# A nanobody against a menaquinone methyltransferase

An arginine in a loop marks one edge of this binding site, offering a positive charge and a long side chain to pack against. Beside it lie a strand with accessible backbone groups and a largely nonpolar helical patch. The target is demethylmenaquinone methyltransferase / 2-methoxy-6-polyprenyl-1,4-benzoquinol methylase from Bacillota. All interfaces here are computer models, and the effects on binding are predicted from them, not measured.

Target sequence: MAELLMKNIKAIACDRLAVQSMDHMNNGAGCHHPARVLNGCEGKSDWDTGLNDSGDTWKEKVAAFFDHMAPGWDVRLVTNDAKINLILDSAGVKEHTVVLDVACGTGVLFPFFLERNAAHVIGVDISPQMALIAAQKHLDPRIEVICGDIETIPVRRLCDCCVIYNAFPHFEDPQRLIARLLQWLKPEGRLTIAHSMSLEALRRHHAGHARHISREMLSADEMAEMLAPWFTVDTKISDDEKYIVSGGRSTR

Starting nanobody: QVQLQESGGGLVQAGGSLRLSCAASGTIYRINSSGWYRQAPGKERELVAGINAFGGTYYADSVKGRFTISRDNAKNTVYLQMNSLKPEDTAVYYCAVSVSLNRLYPGDYEYWGQGTQVTVSS

Predicted structure:
């Protein structure tokens, strides 16, 4: 009963999270750890042992997790067009835009970028299986898919807009990620961090079975404060349905 | 770091065959787009063959029907089988790998080997 229930919860969570947060792009960074914390006084989990004992990095764990989830991902994927279009309005995606889609997954945003007549789309995902699906599904010559670590791959081209959609908690070191994305962005480029669910729902989701590859998500105010040294944040939305923080590069 | 090592070059008479190999090491994924370039003395480097993550291939007109690109993902190795070689095929041959999965263009390659000489005598 418990095993069948957990299997059903996992399948439902993956399908529902594929609708809302299966756009989780496989990205992470550096070391992570507290298997001792998870197993010690808390006594709440014994399932996080083999990967830590093997010396797997945070990024290796993220890539492996989403490689495992990639088959069937799109079968249950449901998009909310109104939310996505609001996010892309905030990101400034329009005709002639060069877009960087960080942790693009299977490319859920690509059709929306193309409908807006983006000039070029660069999707990056650390999961080989997610990236292969994205490249296979999206044949438009404006779309380029890279399988790799956004923190280390060469900058192909400076971008007008960088979008991180349903993926930010999977990055171990947000400051390091932001510093890297500044190298990808044009001097007046824009960074948008967004999720298709509320902050409360997102924190609850990432406290569950994906917690070994997720950080707790920042409030919109905390995120804006983190971005402030390099961005002028002009969009902060965090309500019961969505989360959007967006800003243009500061010249200050 | 990605490192590429070519092998299999050498001297061959016109009409002969050679098989070039490019072994990749480092942090590249073996599903990346790969290609072979060549550069003859006094000429620009040209893409002669390419292969993408899905097995799609490109061949320059000058080598179609004579050269075949392939890969062995288990060995992380890309091959160029060169048949019916002509003196005009004499060049240094370079293996190149892109971070891209799906694009094959000159200039889309980030990682390059040191090159291997192919000389085709009359």
């Amino acid at each position: 009963m418990a095993e069948l229930l957990m299997k059903n919860i996992k399948a439902i969570a993956c399908d529902r999270l594929a609708v809302q947060s299966m756009d989780h792009m496989n990205n992470g960074a550096g070391c992570h750890h507290p298997a001792r914390v998870l197993n010690g006084c808390e006594g709440k989990s014994d399932w996080d042992t083999g990967l830590n004992d093997s010396g797997d990095t945070w990024k290796e764990k993220v890539a492996a997790f989403f490689d495992h989830m990639a088959p069937g991902w799109d079968v249950r994927l449901v998009t909310n067009d109104a939310k996505i279009n609001l996010i892309l309005d905030s990101a400034g995606v329009k005709e002639h835009t060069v877009v960087l889609d960080v942790a693009c997954g299977t490319g859920v945003l690509f059709p929306f970028f193309l409908e807006r007549n983006a000039a070029h789309v660069i999707g990056v995902d650390i999961s080989p299986q997610m990236a292969l699906i994205a490249a296979q599904k999206h044949l438009d010559p404006r779309i380029e898919v890279i399988c790799g670590d956004i923190e280390t791959i060469p900058v192909r081209r400076l971008c007008d807009c960088c979008v991180i959609y349903n993926a930010f908690p999977h990055f171990e070191d947000p400051q390091r990620l932001i510093a890297r994305l500044l190298q990808w962005l044009k001097p007046e480029g824009r960074l948008t961090i967004a999720h298709s669910m509320s902050l409360e729902a997102l924190r609850r989701h990432h406290a569950g079975h994906a917690r070994h590859i997720s950080r707790e998500m920042l409030s919109a105010d905390e995120m804006a404060e983190m971005l402030a040294p390099w961005f002028t944040v002009d969009t902060k939305i965090s309500d019961d349905e969505k989360y959007i923080v967006s800003g243009g590069r500061s010249t200050r | 770091q990605v490192q590429l090592q070519e092998s299999g070059g050498g001297l061959v008479q016109a009409g002969g065959s050679l098989r070039l190999s490019c072994a990749a090491s480092g942090t590249i994924y073996r599903i990346n787009s790969s290609g072979w370039y060549r550069q003859a003395p006094g000429k620009e480097r040209e893409l002669v063959a390419g292969i993408n993550a899905f097995g799609g291939t490109y061949y320059a007109d000058s080598v179609k029907g004579r050269f075949t690109i392939s890969r062995d993902n288990a060995k992380n190795t890309v091959y160029l089988q060169m048949n019916s070689l002509k003196p005009e095929d004499t060049a240094v041959y370079y293996c190149a790998v892109s971070v891209s999965l799906n694009r094959l263009y000159p200039g889309d390659y980030e990682y390059w080997g040191q090159g291997t000489q192919v000389t085709v005598s009359s």

Numbering runs sequentially along each chain and follows no antibody scheme. At the start, the nanobody's third binding loop, CDR3, surrounds that arginine, target Arg156, with Val99, Asp108 and Glu110, while its Leu101 and Asn102 hydrogen-bond to the strand. Tyr29 and Ile31 in CDR1 and Phe54 in CDR2 rest on the helical patch. Each round mutates the running best, initially this design, and is compared with it.

## Round 1

Changing tyrosine 29 to asparagine and leucine 101 to aspartate is predicted to impair binding. Tyr29 normally lies against target Pro128 and Cys147, and Leu101 against Ala131, Ala135 and Cys147. The variant cannot be placed reliably. A carboxylate is probably costly in such nonpolar surroundings, although either mutation could be responsible.

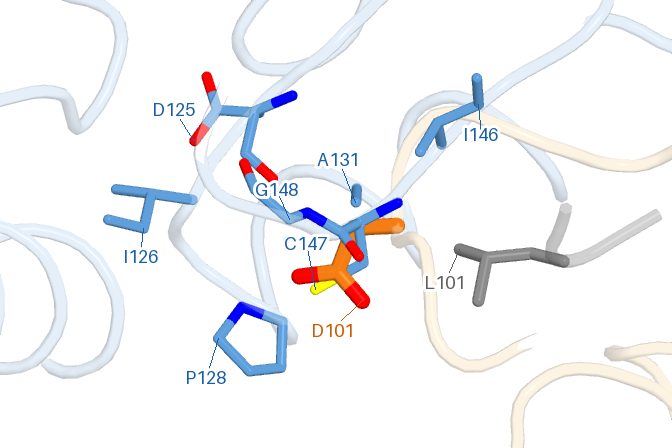
Leucine 101 to aspartate, overlaid on the earlier pose near target Ala131 and Cys147, with the old side chain gray, the new one orange and target residues blue. In every panel, a dashed line is a polar contact in that particular model; the discussion ignores those that don't recur across predictions.

## Round 2

Mutating leucine 101 to tryptophan ranks lower. Besides its nonpolar packing, the leucine makes a main-chain hydrogen bond with target Val145. The tryptophan's contacts are uncertain, but its large ring may not fit while the two backbones stay paired.

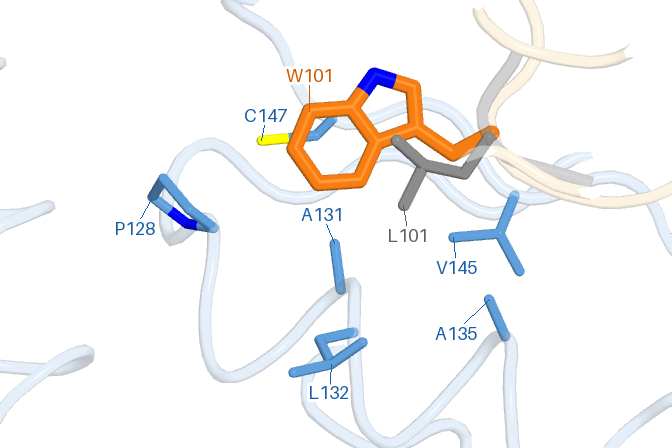
Leucine 101 to tryptophan among target Ala131, Ala135, Val145 and Cys147.

## Round 3

With phenylalanine 54 changed to histidine, the modelled interaction gets weaker. The phenyl ring covers Leu132, Ala135 and Gln136 on the target helix. No dependable arrangement emerges for histidine, whose more polar ring may suit this surface less well.

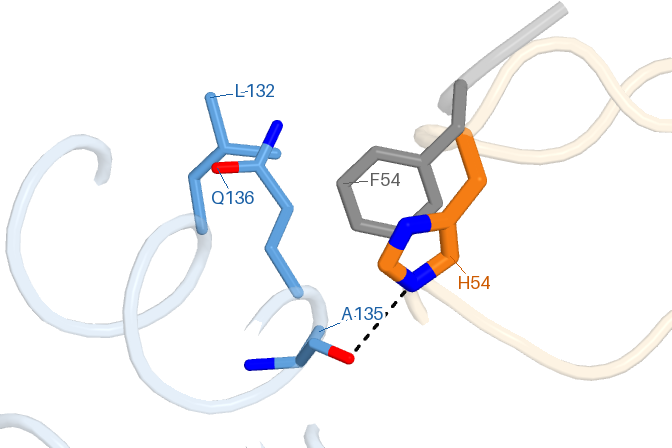
Phenylalanine 54 to histidine beside target Leu132, Ala135 and Gln136.

## Round 4

Shortening glutamate 110 to aspartate is expected to hurt. The glutamate lies against target Pro154 and forms a salt bridge with Arg156. Aspartate keeps the charge but is one methylene shorter, so reach may matter, though the new geometry is unresolved.

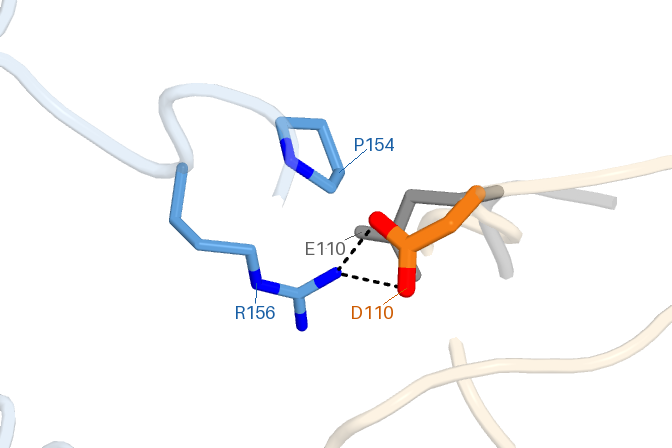
Glutamate 110 to aspartate near target Pro154 and Arg156.

## Round 5

The mutation of asparagine 102 to aspartate ranks lower. The asparagine hydrogen-bonds to the backbone of target Ile143 and Val145. The variant has no clear placement, but a plausible explanation is that an amide can donate hydrogen bonds to backbone carbonyls, whereas a carboxylate cannot.

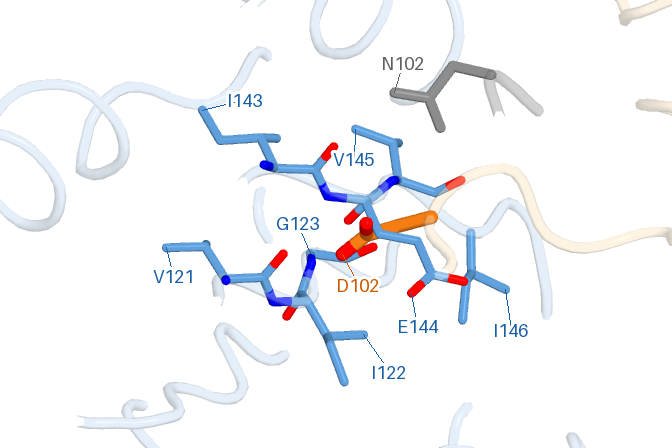
Asparagine 102 to aspartate, overlaid on the earlier pose by target Ile143, Glu144 and Val145.

## Round 6

Changing tyrosine 29 to phenylalanine is predicted to improve binding, and the variant becomes the running best. Without its hydroxyl, the ring leaves target Pro128 and Cys147 and finds no lasting partner. The nanobody shifts, and its Val99 and Glu110 stop packing against target Arg156. These lost contacts do not explain the gain.

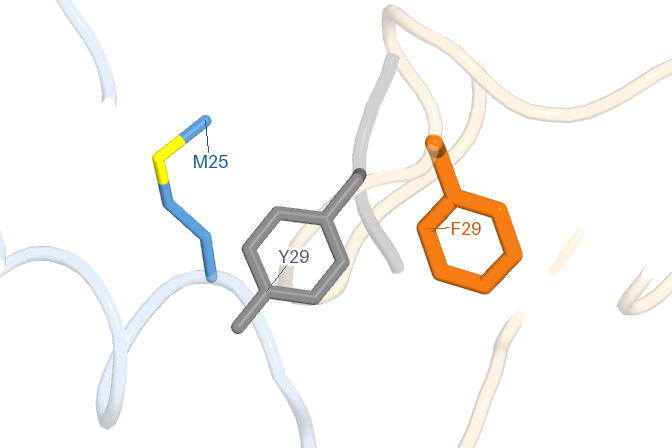
Tyrosine 29 to phenylalanine near target Met25, with the earlier binder overlaid on the new pose.

## Round 7

Together, arginine 30 to asparagine and asparagine 102 to aspartate rank far lower. Binder Arg30 has no consistent target contact at this stage, while Asn102 still bonds to the strand. The new contacts are unknown. Losing the amide at 102 probably hurts again, but the share of position 30 cannot be separated.

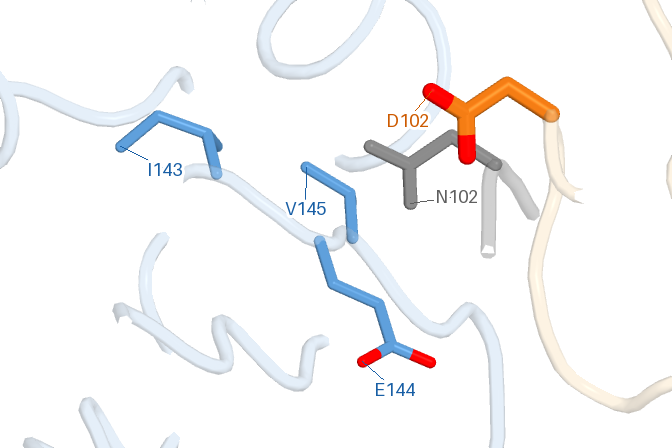
Asparagine 102 to aspartate beside target Ile143, Glu144 and Val145.

## Round 8

Mutating isoleucine 31 to tyrosine and leucine 101 to phenylalanine weakens the modelled interaction. Both original side chains touch target Leu132, and Leu101 also meets Ala131, Ala135 and Cys147. The variant's position is uncertain. Aromatic rings may crowd this patch, which would agree with the result for tryptophan.

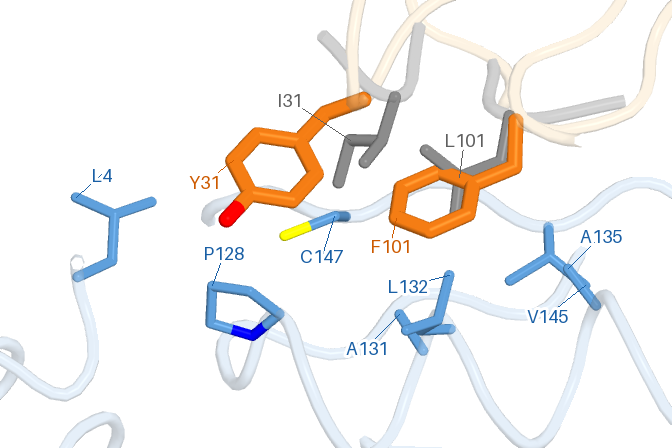
Isoleucine 31 to tyrosine and leucine 101 to phenylalanine around target Pro128, Leu132 and Cys147.

## Round 9

A change of serine 98 to lysine is expected to hurt badly. This small CDR3 residue only grazes target Arg156. Lysine yields no trustworthy model of the complex, but it would presumably bring both bulk and a repelling charge close to the arginine.

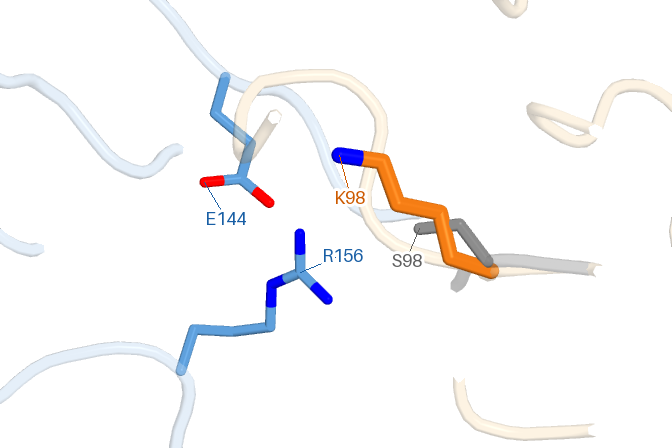
Serine 98 to lysine, overlaid on the earlier pose near target Glu144 and Arg156.

## Round 10

The pairing of threonine 27 to tyrosine with arginine 30 to valine ranks lower. Neither CDR1 residue holds a steady contact with the target beforehand, and the variant cannot be located with confidence, so the contacts leave this result unexplained.

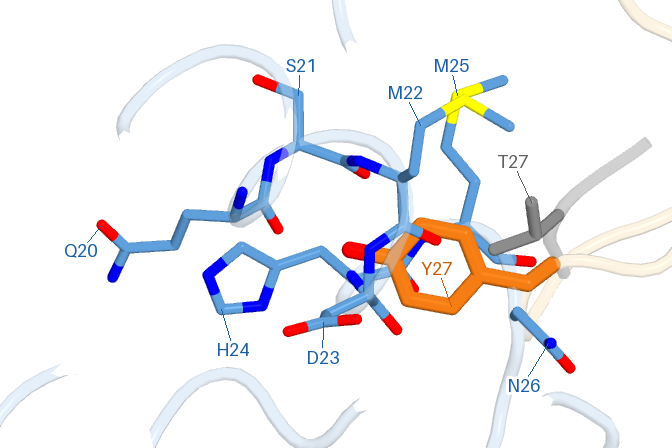
Threonine 27 to tyrosine, overlaid on the earlier pose beside target Gln20 through Asn26.

## Round 11

Changing phenylalanine 29 to threonine and serine 100 to phenylalanine is predicted to impair binding severely. Phe29 has no regular partner, whereas Ser100 sits against target Glu144. The resulting interface is unclear. A ring at 100 might push CDR3 off the strand, or CDR1 might need its ring at 29 to keep its shape.

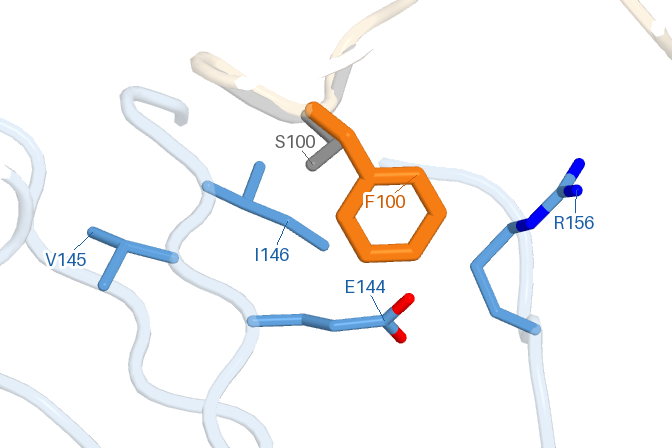
Serine 100 to phenylalanine near target Glu144, Ile146 and Arg156.

## Round 12

With isoleucine 31 to leucine and asparagine 102 to tyrosine, the modelled interaction gets much weaker. Ile31 touches target Leu132 and Asn102 bonds to the strand, but neither replacement can be placed reliably. Exchanging a compact amide for a bulky ring is the more drastic change and the likelier cause, though this round does not isolate it.

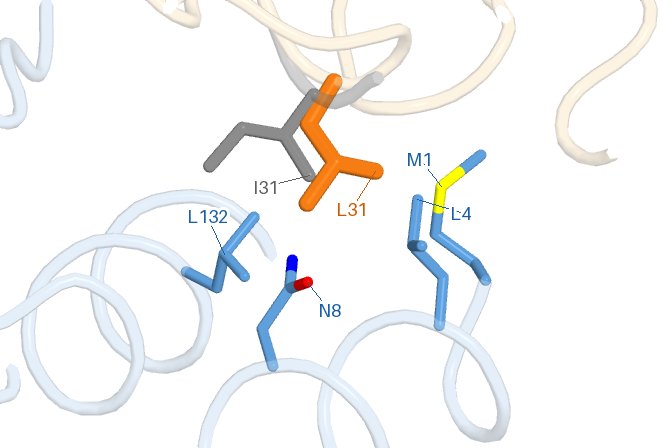
Isoleucine 31 to leucine, overlaid on the earlier pose near target Leu4, Asn8 and Leu132.

## Round 13

Mutating aspartate 108 to asparagine ranks far lower. In the running best, Asp108 makes a backbone hydrogen bond to target Arg156, which asparagine could in principle keep. The variant has no settled orientation. Since the side chains are similar in size, the loss of negative charge near the arginine is a reasonable suspect.

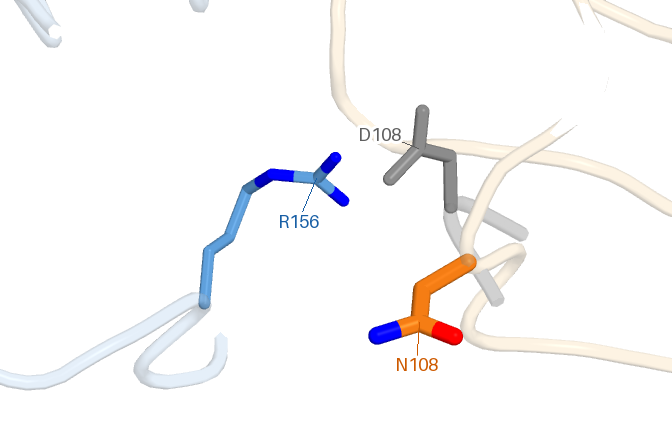
Aspartate 108 to asparagine beside target Arg156.

## Round 14

Combining isoleucine 31 to threonine with asparagine 102 to aspartate is expected to hurt greatly. Threonine would offer target Leu132 less nonpolar surface, and aspartate would remove a hydrogen-bond donor facing the strand. Both readings are inferences, as the new contacts are undetermined, but every variant so far that lacks Asn102 ranks lower.

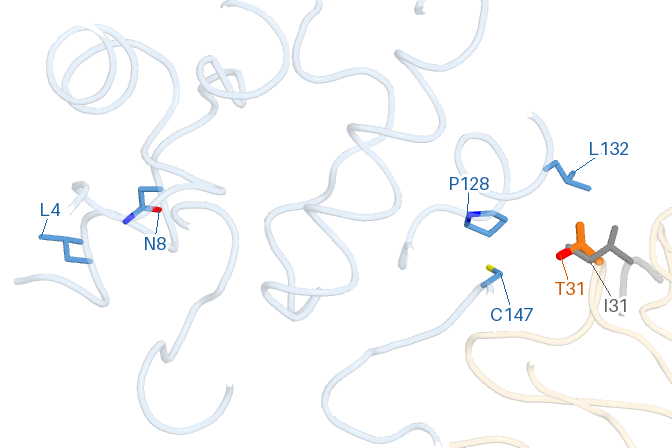
Isoleucine 31 to threonine near target Pro128, Leu132 and Cys147.

## Round 15

Changing phenylalanine 54 to leucine strengthens the modelled interaction, and Leu54 joins Phe29 in the running best. The ring touches target Met1, Leu132, Ala135 and Gln136, of which leucine keeps Ala135 and Gln136. Elsewhere, binder Val99 and Glu110 regain their packing against target Arg156, binder Leu101 loses touch with Ala135, and binder Arg103 comes close to the like-charged Arg156. A smaller side chain that stays nonpolar, unlike histidine, may let the nanobody settle more favorably.

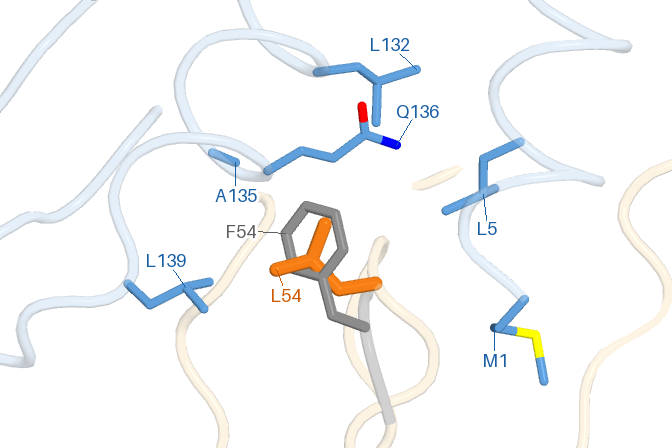
Phenylalanine 54 to leucine among target Met1, Leu5, Leu132, Ala135 and Gln136.

## Round 16

The combination of isoleucine 31 to leucine and arginine 103 to tyrosine ranks higher, and both mutations are kept. Where isoleucine touches only target Leu132, leucine also reaches Pro128 and Cys147. Tyr103 preserves the packing against target Glu144 and removes a positive charge near Arg156. That arginine gains a hydrogen bond with binder Ser98 but loses its packing with Val99 and a salt bridge with Asp108, while binder Ser100 leaves Glu144. Broader packing, reduced repulsion or both could account for the gain. The presence of Leu31 here also points toward Tyr102 as the problem in round 12.

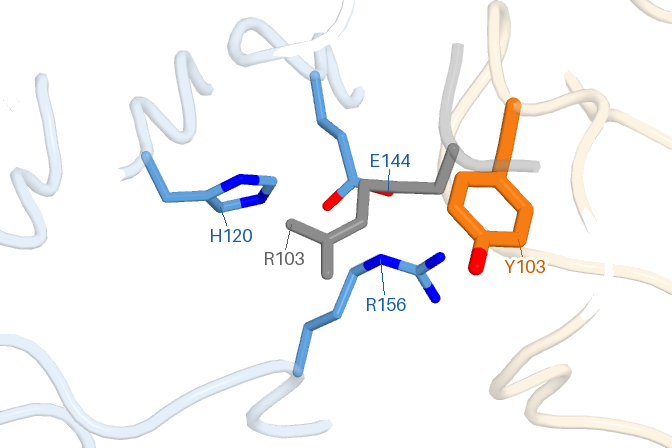
Arginine 103 to tyrosine near target His120, Glu144 and Arg156.

## What the target wants from a binder

The best design overall comes from round 16 and carries Phe29, Leu31, Leu54 and Tyr103. It ranks far higher than the start, and its predicted interface is moderately confident. In that model, binder Arg30 also forms a salt bridge with target Asp15, and binder Leu54 touches target Leu5.

Final nanobody: QVQLQESGGGLVQAGGSLRLSCAASGTIFRLNSSGWYRQAPGKERELVAGINALGGTYYADSVKGRFTISRDNAKNTVYLQMNSLKPEDTAVYYCAVSVSLNYLYPGDYEYWGQGTQVTVSS

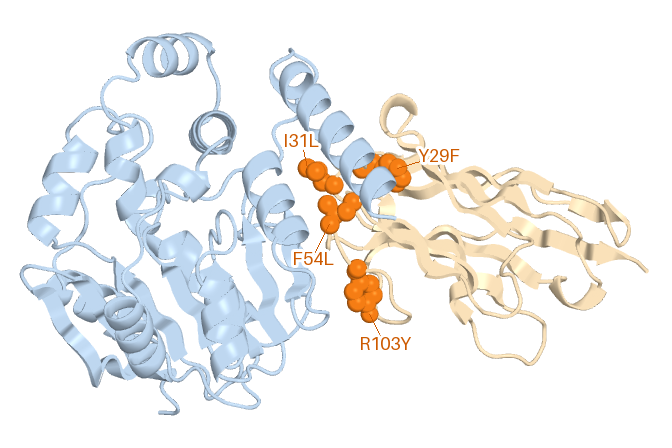
The whole final complex, with the target pale blue, the binder pale orange and side chains that differ from the start as orange spheres.

Along the target strand, the predictions favor a binder with Leu101, whose backbone pairs with Val145, and Asn102, whose amide bonds to the backbone of Ile143 and Val145. Variants with aspartate or an aromatic ring at either position all rank lower. Over the helical patch, they favor medium-sized aliphatic side chains, with leucine at binder positions 31 and 54, over polar replacements. Phenylalanine is preferred to tyrosine at 29, for reasons the contacts do not reveal.

Around target Arg156, the predictions favor aspartate at binder position 108, the longer glutamate at 110 and a small serine at 98. An uncharged tyrosine at 103 fits this pattern, although it is tested only alongside Leu31. Near the arginine, the changes to avoid are adding a bulky positive residue, neutralizing Asp108 and shortening Glu110.